The site on this YdhG-like domain-containing protein from Bacillales posed a mixed chemical problem. It combined a lysine-rich loop, a polar strand edge and a patch of aromatic and aliphatic side chains, so a binder had to accommodate charge, backbone hydrogen bonding and nonpolar packing on one surface.

The target sequence was: MHPVKDPQVDEFIERLENPVQDIVSELRTLVFEAYPEMDEGFKWDKPSYAKEGLVCYMQTAKGHVNFGFYRGAELRDESNLLEGDGKKMRHVRLNRTDEIKSDELKLLIWDAVELNRK

The starting design, a 94-residue minibinder, was: MSDLSEKQKKVVERHVKKLLKEVARRLGMKVESLNPDVSAEVFENYDYTLVTFEIVIGDLWLLATAKFYKDGRAVFKARDLEERLVLRAEEEVN

All structures and outcomes below came from computational models, and none was checked by experiment. Each variant carried one or more replacements in the binder and was compared with the template, the best design up to that point.

The first replacement, p.Leu81Ile, altered a loop leucine that rested against target Trp44 and Leu54. The predicted interaction was undisturbed. Isoleucine reached only Leu54, and binder Ser39 lost its hydrogen bond to target Lys87, suggesting that neither missing contact contributed much. The starting design remained the template.

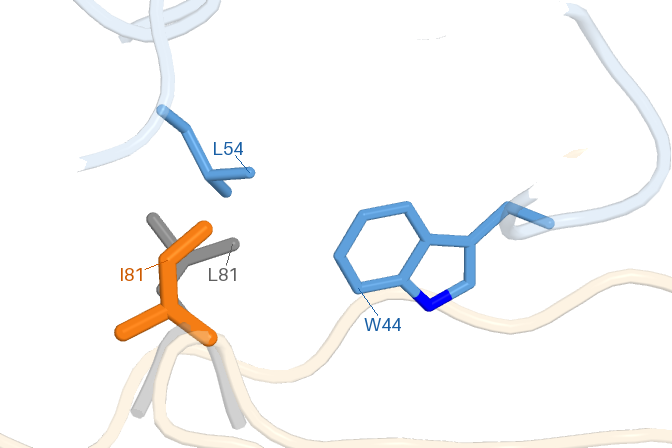
The p.Leu81Ile replacement beside target Trp44 and Leu54, with the old side chain gray, the new one orange and target residues blue. Dashes in these pictures mark polar contacts in a single prediction; a bond that most other predictions lack is treated as absent in the text.

In the second strand, p.Glu54Arg replaced a glutamate that lay against target Gly86, Lys87 and Met89 and hydrogen-bonded to the backbone of Lys87, Lys88 and Met89. It counted as a heavy loss for predicted binding and was discarded. No reliable bound arrangement emerged. A carboxylate can accept hydrogen bonds from consecutive backbone NH groups, whereas arginine cannot, and it would also bring positive charge to a loop already carrying lysines.

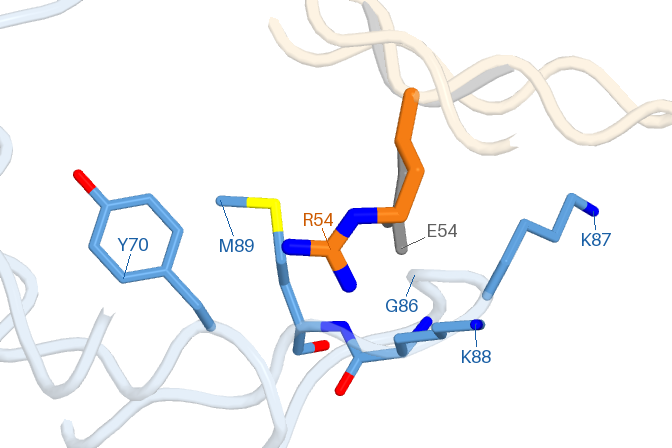
The p.Glu54Arg variant laid onto the earlier design's pose, with target Tyr70 and Gly86 to Met89.

The p.Tyr46Arg replacement changed a loop tyrosine in contact with target Glu17 and Lys62. Against the target, this variant was predicted to perform on par with the template. Arginine formed a salt bridge with Glu17 and a hydrogen bond to the backbone of target Arg15, but no longer touched Lys62. The new polar contacts may simply have offset the lost packing, and tyrosine was retained.

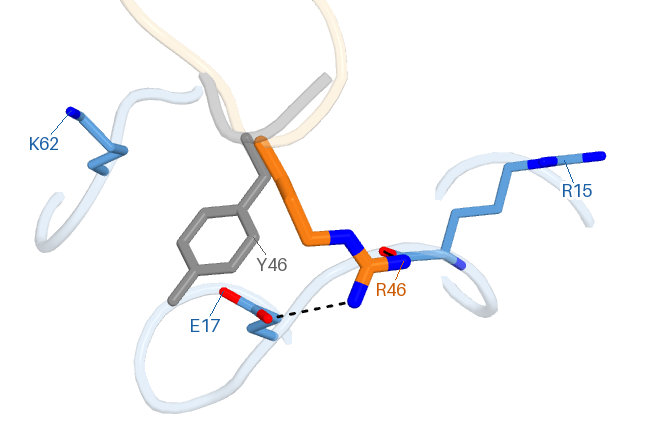
The p.Tyr46Arg replacement with target Arg15, Glu17 and Lys62.

One variant combined p.Asp37Glu, p.Ser39Asp and p.Glu54Phe. In the binder's first strand, Asp37 had formed a salt bridge and Ser39 a hydrogen bond with target Lys87, while Glu54 held the backbone of the same loop. With these replacements, predicted affinity fell, and the template stood. Glu37 only grazed Lys87, and Phe54 lay against target Lys88 and Met89 without hydrogen bonds. Binder Asp39 picked up backbone bonds to Lys87 and Lys88, apparently too little compensation, although the individual effects could not be separated.

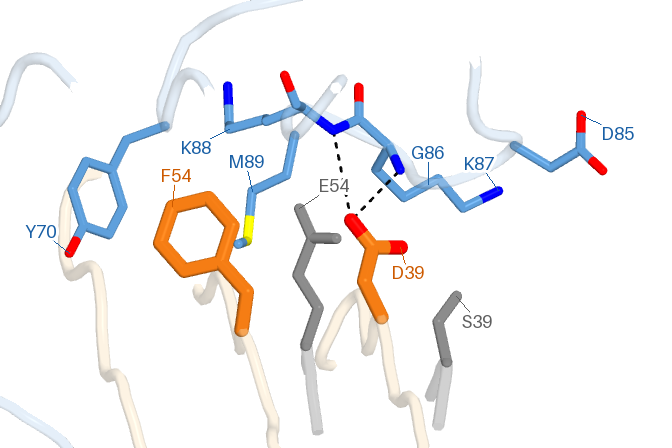
The p.Glu54Phe and p.Ser39Asp replacements with target Tyr70 and Asp85 to Met89.

The p.Asn45Gln variant lengthened a first-strand residue that hydrogen-bonded to both the side chain and backbone of target Thr60. Its computed binding was judged better, and it became the template. Glutamine kept only the backbone bond. Elsewhere, binder Glu41 gained a hydrogen bond to target Asn66, while binder Asp37 and Ser39 lost their polar links to target Lys87. The longer side chain may have let the strand settle differently, but the contacts did not clearly explain the gain.

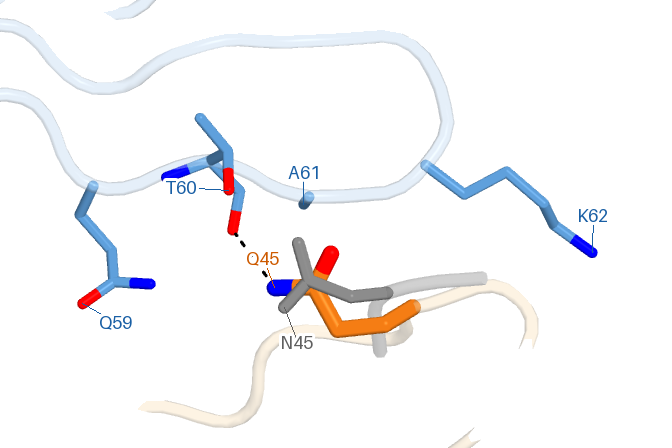
The p.Asn45Gln replacement with target Gln59, Thr60, Ala61 and Lys62.

Next, p.Asp37Asn, p.Gln45Glu and p.Glu54Leu altered the residues that touched, respectively, target Lys87, the Thr60 backbone and the backbone of Lys87 to Met89. Due to this combination, the modelled interaction was severely undermined, and the variant was dropped. It could not be placed on the target with confidence. Leucine's inability to hydrogen-bond to the loop was a likely cause, though glutamate at binder position 45 also lacked glutamine's hydrogen-bond donor.

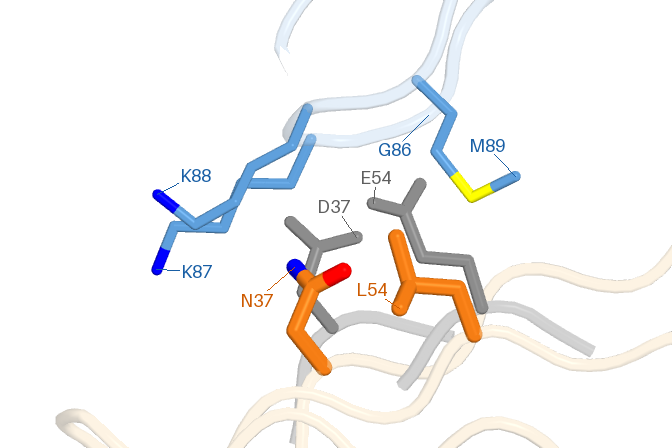
The p.Glu54Leu and p.Asp37Asn replacements with target Gly86 to Met89.

The p.Ser39Lys replacement enlarged a serine that now only brushed target Asp85 and Gly86. It was a loss for predicted binding and was not kept. Lysine lay against both residues and formed a salt bridge with Asp85, while other contacts shifted in both directions. The contacts left the decline unexplained, although an exposed salt bridge often repays little of the cost of ordering and desolvating a lysine.

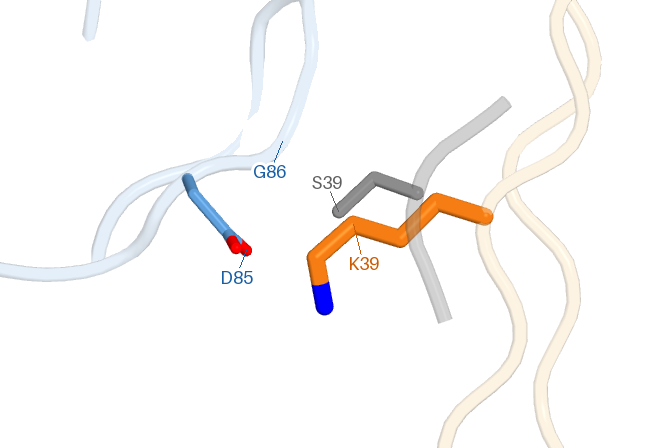
The p.Ser39Lys replacement with target Asp85 and Gly86.

Another variant carried p.Asp37Phe, p.Leu63Phe and p.Ala66Leu. Binder Asp37 had touched target Lys87, while in the binder's third strand Leu63 lay against target Trp44 and Ala66 made no lasting contact. The variant was predicted to outperform the template and replaced it. Phe37 covered target Gly86 and Lys87, Phe63 reached target Met89 as well as Trp44, and Leu66 stayed out of contact. Broader nonpolar packing plausibly helped, but no single replacement could be credited.

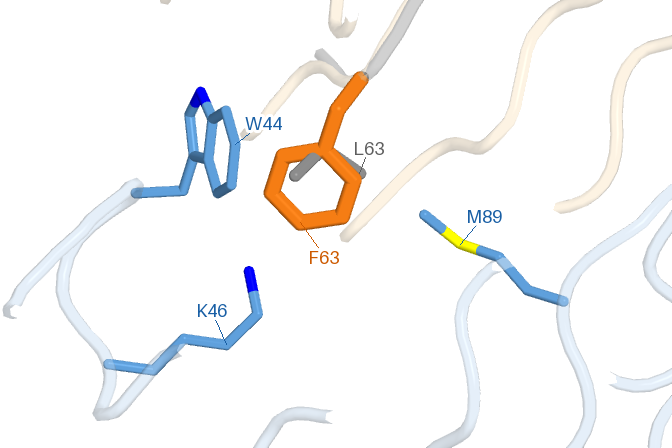
The p.Leu63Phe replacement with target Trp44, Lys46 and Met89.

In the fourth strand, p.Arg79Tyr replaced an arginine that leaned on target Trp44. With tyrosine here, predicted affinity rose, and this variant became the template. Tyrosine also lay against Trp44, binder Asp80 gained a backbone hydrogen bond to that residue, and binder Phe63 extended its contacts to target Leu54 and Tyr70, while binder Leu81 withdrew. The large neutral ring probably seated this region better. It also removed a positive charge that had been near target Lys43 in the starting design.

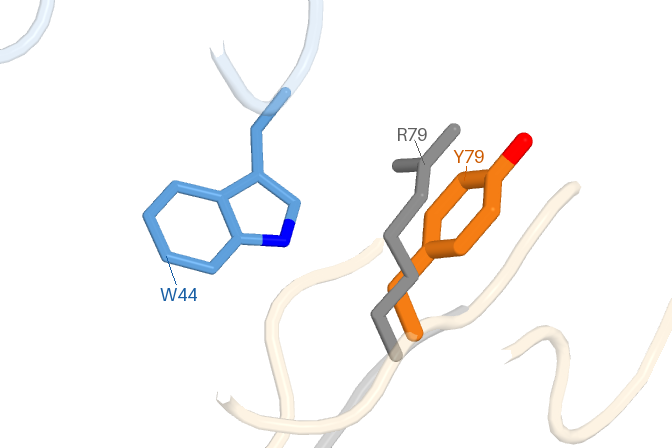
The p.Arg79Tyr replacement with target Trp44.

The p.Trp61Tyr variant reduced a third-strand ring that touched target Tyr70 and Lys88. Its computed binding was judged equivalent, and tryptophan was retained. Tyrosine kept the Lys88 contact and lost Tyr70. The indole's extra reach seemed dispensable, perhaps because binder Phe63 also touched Tyr70.

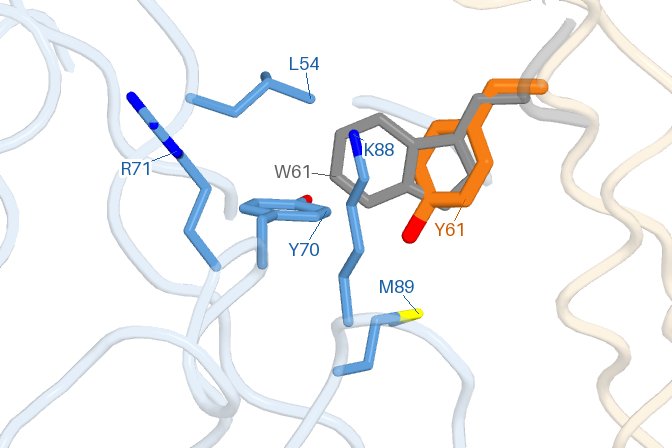
The p.Trp61Tyr replacement with target Leu54, Tyr70, Arg71, Lys88 and Met89.

The p.Glu41Ser replacement shortened the first-strand glutamate that hydrogen-bonded to target Asn66. The modelled interaction was essentially unaffected, and the template was unchanged. Serine made no persistent contact, which implied that the bond was worth little and was unlikely to have driven the earlier gain with p.Asn45Gln.

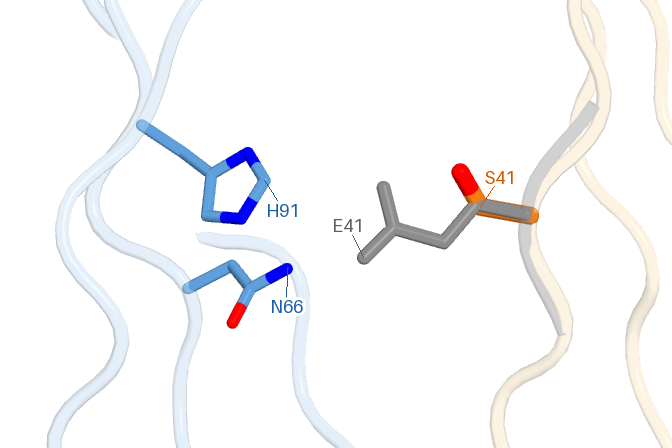
The p.Glu41Ser replacement with target Asn66 and His91.

The replacements p.Tyr46Phe, p.Glu54Phe and p.Phe63Tyr were then combined. Binder Tyr46 had touched target Lys62 and hydrogen-bonded to Glu17, Glu54 held the lysine-rich loop, and Phe63 contacted target Trp44, Leu54, Tyr70 and Met89. The set counted as a large loss for predicted binding and was rejected. Phe46 kept its packing but lost the hydrogen bond, and Phe54 made no bonds to the loop backbone. Tyr63 hydrogen-bonded to target Lys46 but retained only Trp44 among its former partners. Losing Glu54 probably mattered again, and a hydroxyl at position 63 may have suited the nonpolar patch poorly.

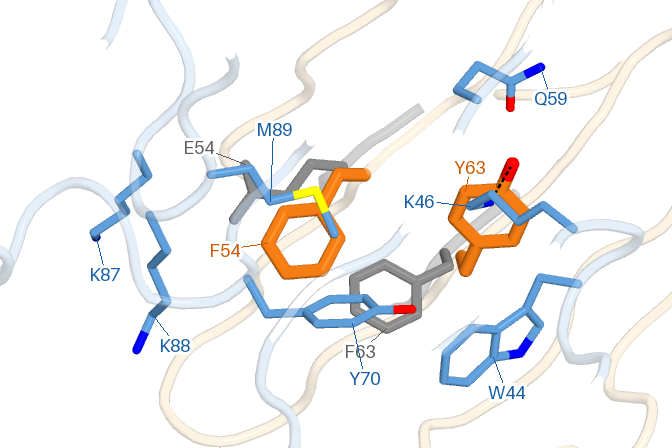
The p.Glu54Phe and p.Phe63Tyr replacements with target Trp44, Lys46, Gln59, Tyr70 and Lys87 to Met89.

A further variant joined p.Phe37Pro, p.Ser39Val and p.Tyr79His. Binder Phe37 had covered target Gly86 and Lys87, Ser39 skimmed Asp85 and Gly86, and Tyr79 lay against Trp44. Against the target, it was predicted to perform worse than the template, and it was set aside. Pro37 lost contact, Val39 pressed on Asp85 and Gly86, and His79 still touched Trp44, but the backbone bond from binder Asp80 disappeared. Proline may have disturbed the strand, or the smaller histidine may have supported the Trp44 region less well.

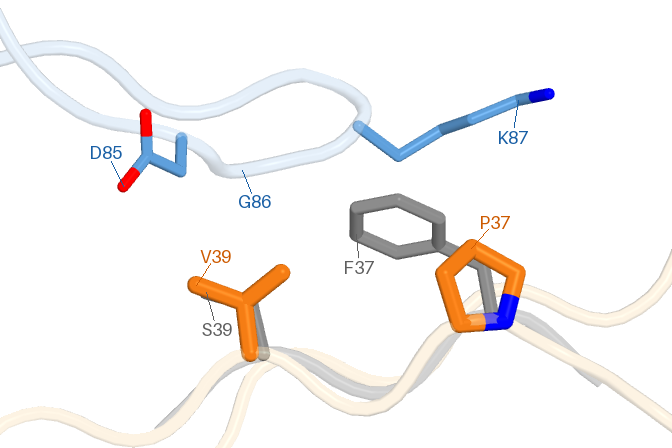
The p.Ser39Val and p.Phe37Pro replacements with target Asp85, Gly86 and Lys87.

The p.Phe43Leu replacement changed a first-strand ring lying across target Gln59, Ala61 and Asn66. With leucine in its place, predicted affinity held steady. Leucine still covered Gln59 and Ala61, so an aliphatic side chain appeared sufficient, though phenylalanine stayed in the template.

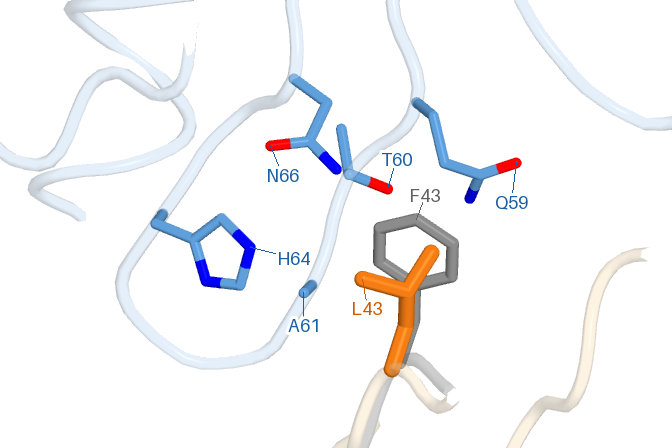
The p.Phe43Leu replacement with target Gln59, Thr60, Ala61, His64 and Asn66.

The p.Glu83Ala variant truncated a loop glutamate that touched target Lys43 and Trp44, forming a salt bridge with the former and a hydrogen bond to the backbone of the latter. Its computed binding was judged comparable, and it was not adopted. Alanine touched both residues without either polar bond. Solvent may have competed well enough for those groups to make the bonds expendable.

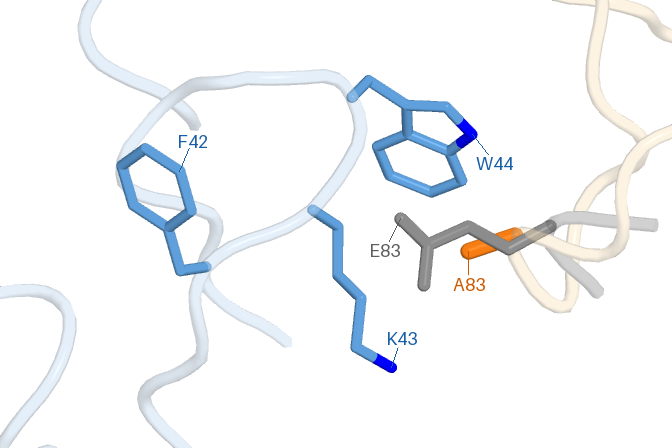
The p.Glu83Ala replacement with target Phe42, Lys43 and Trp44.

In the first strand, p.Phe37Asp, p.Ser39Asn and p.Gln45Lys altered the two residues beside target Asp85 to Lys87 and the glutamine bonded to the target Thr60 backbone. The predicted interaction was undisturbed, and the template stood. Asp37 touched only Lys87, Asn39 lay against Asp85 and Gly86, and Lys45 hydrogen-bonded to both backbone and side chain of Thr60. Lysine, like glutamine, offers a donor on a long side chain, which may explain its tolerance, although opposing effects could have cancelled.

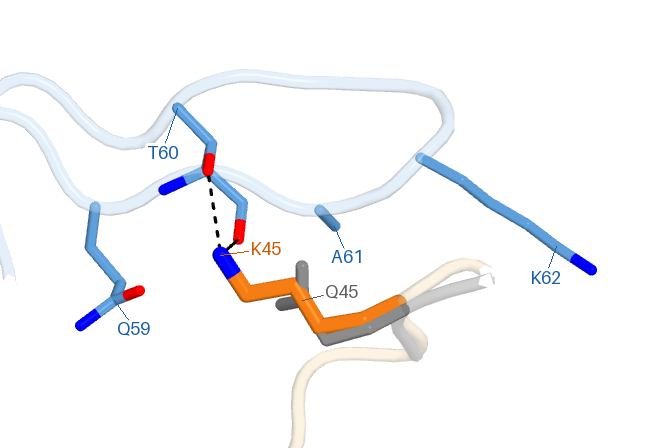
The p.Gln45Lys replacement with target Gln59, Thr60, Ala61 and Lys62.

On its own, p.Phe37Asn removed the ring that covered target Gly86 and Lys87. It was neutral for predicted binding and was not carried forward. Asparagine touched only Lys87, and the packing of binder Glu54 shifted toward target Lys88. The ring thus appeared unnecessary, suggesting that the earlier gain accompanying p.Asp37Phe owed more to p.Leu63Phe or p.Ala66Leu.

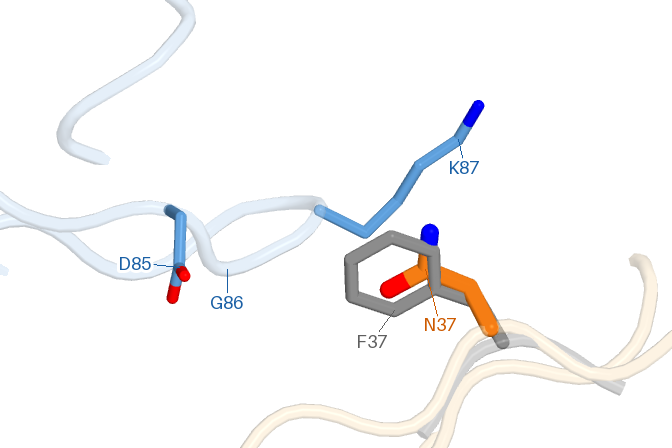
The p.Phe37Asn replacement with target Asp85, Gly86 and Lys87.

The best design overall was the template established with p.Arg79Tyr, which also carried p.Asp37Phe, p.Asn45Gln, p.Leu63Phe and p.Ala66Leu. It was predicted to bind far better than the starting design, and its interface was modelled with confidence.

Its sequence was: MSDLSEKQKKVVERHVKKLLKEVARRLGMKVESLNPFVSAEVFEQYDYTLVTFEIVIGDLWLFATLKFYKDGRAVFKAYDLEERLVLRAEEEVN

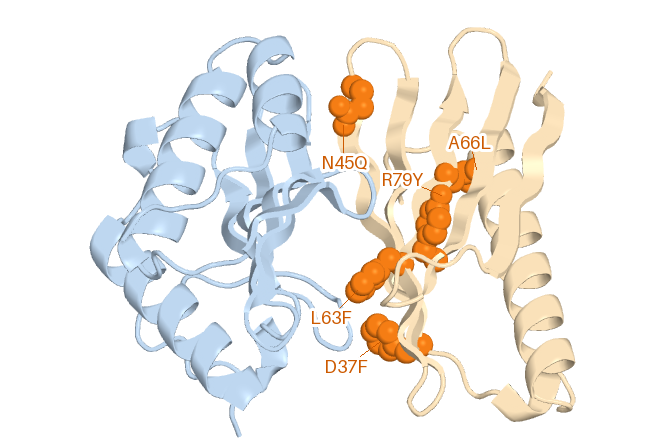
The final complex, with the target pale blue, the binder pale orange and side chains that differ from the start shown as orange spheres.

Above all, the predictions favored glutamate at binder position 54, hydrogen-bonded to the backbone of target Lys87 to Met89. Every variant lacking it fared worse, although only arginine was tried alone. They also favored aromatic packing around target Trp44, with tyrosine at binder position 79 and, less certainly, phenylalanine at 63 reaching target Leu54, Tyr70 and Met89. Along the target's strand edge, they favored glutamine over asparagine at binder position 45 for the Thr60 backbone, beside a backbone pairing between binder Glu44 and target Lys62 that was present in both the starting and final designs.

Binder positions 37, 41, 43, 46, 61, 81 and 83 each tolerated a single replacement, and adding a salt bridge at 39 or 46 brought no predicted gain. The predictions argued against a positive or nonpolar side chain at 54 and against lysine at 39. Proline at 37, glutamate at 45, tyrosine at 63 and histidine at 79 warranted caution, but appeared only in combinations where their own effects remained unresolved.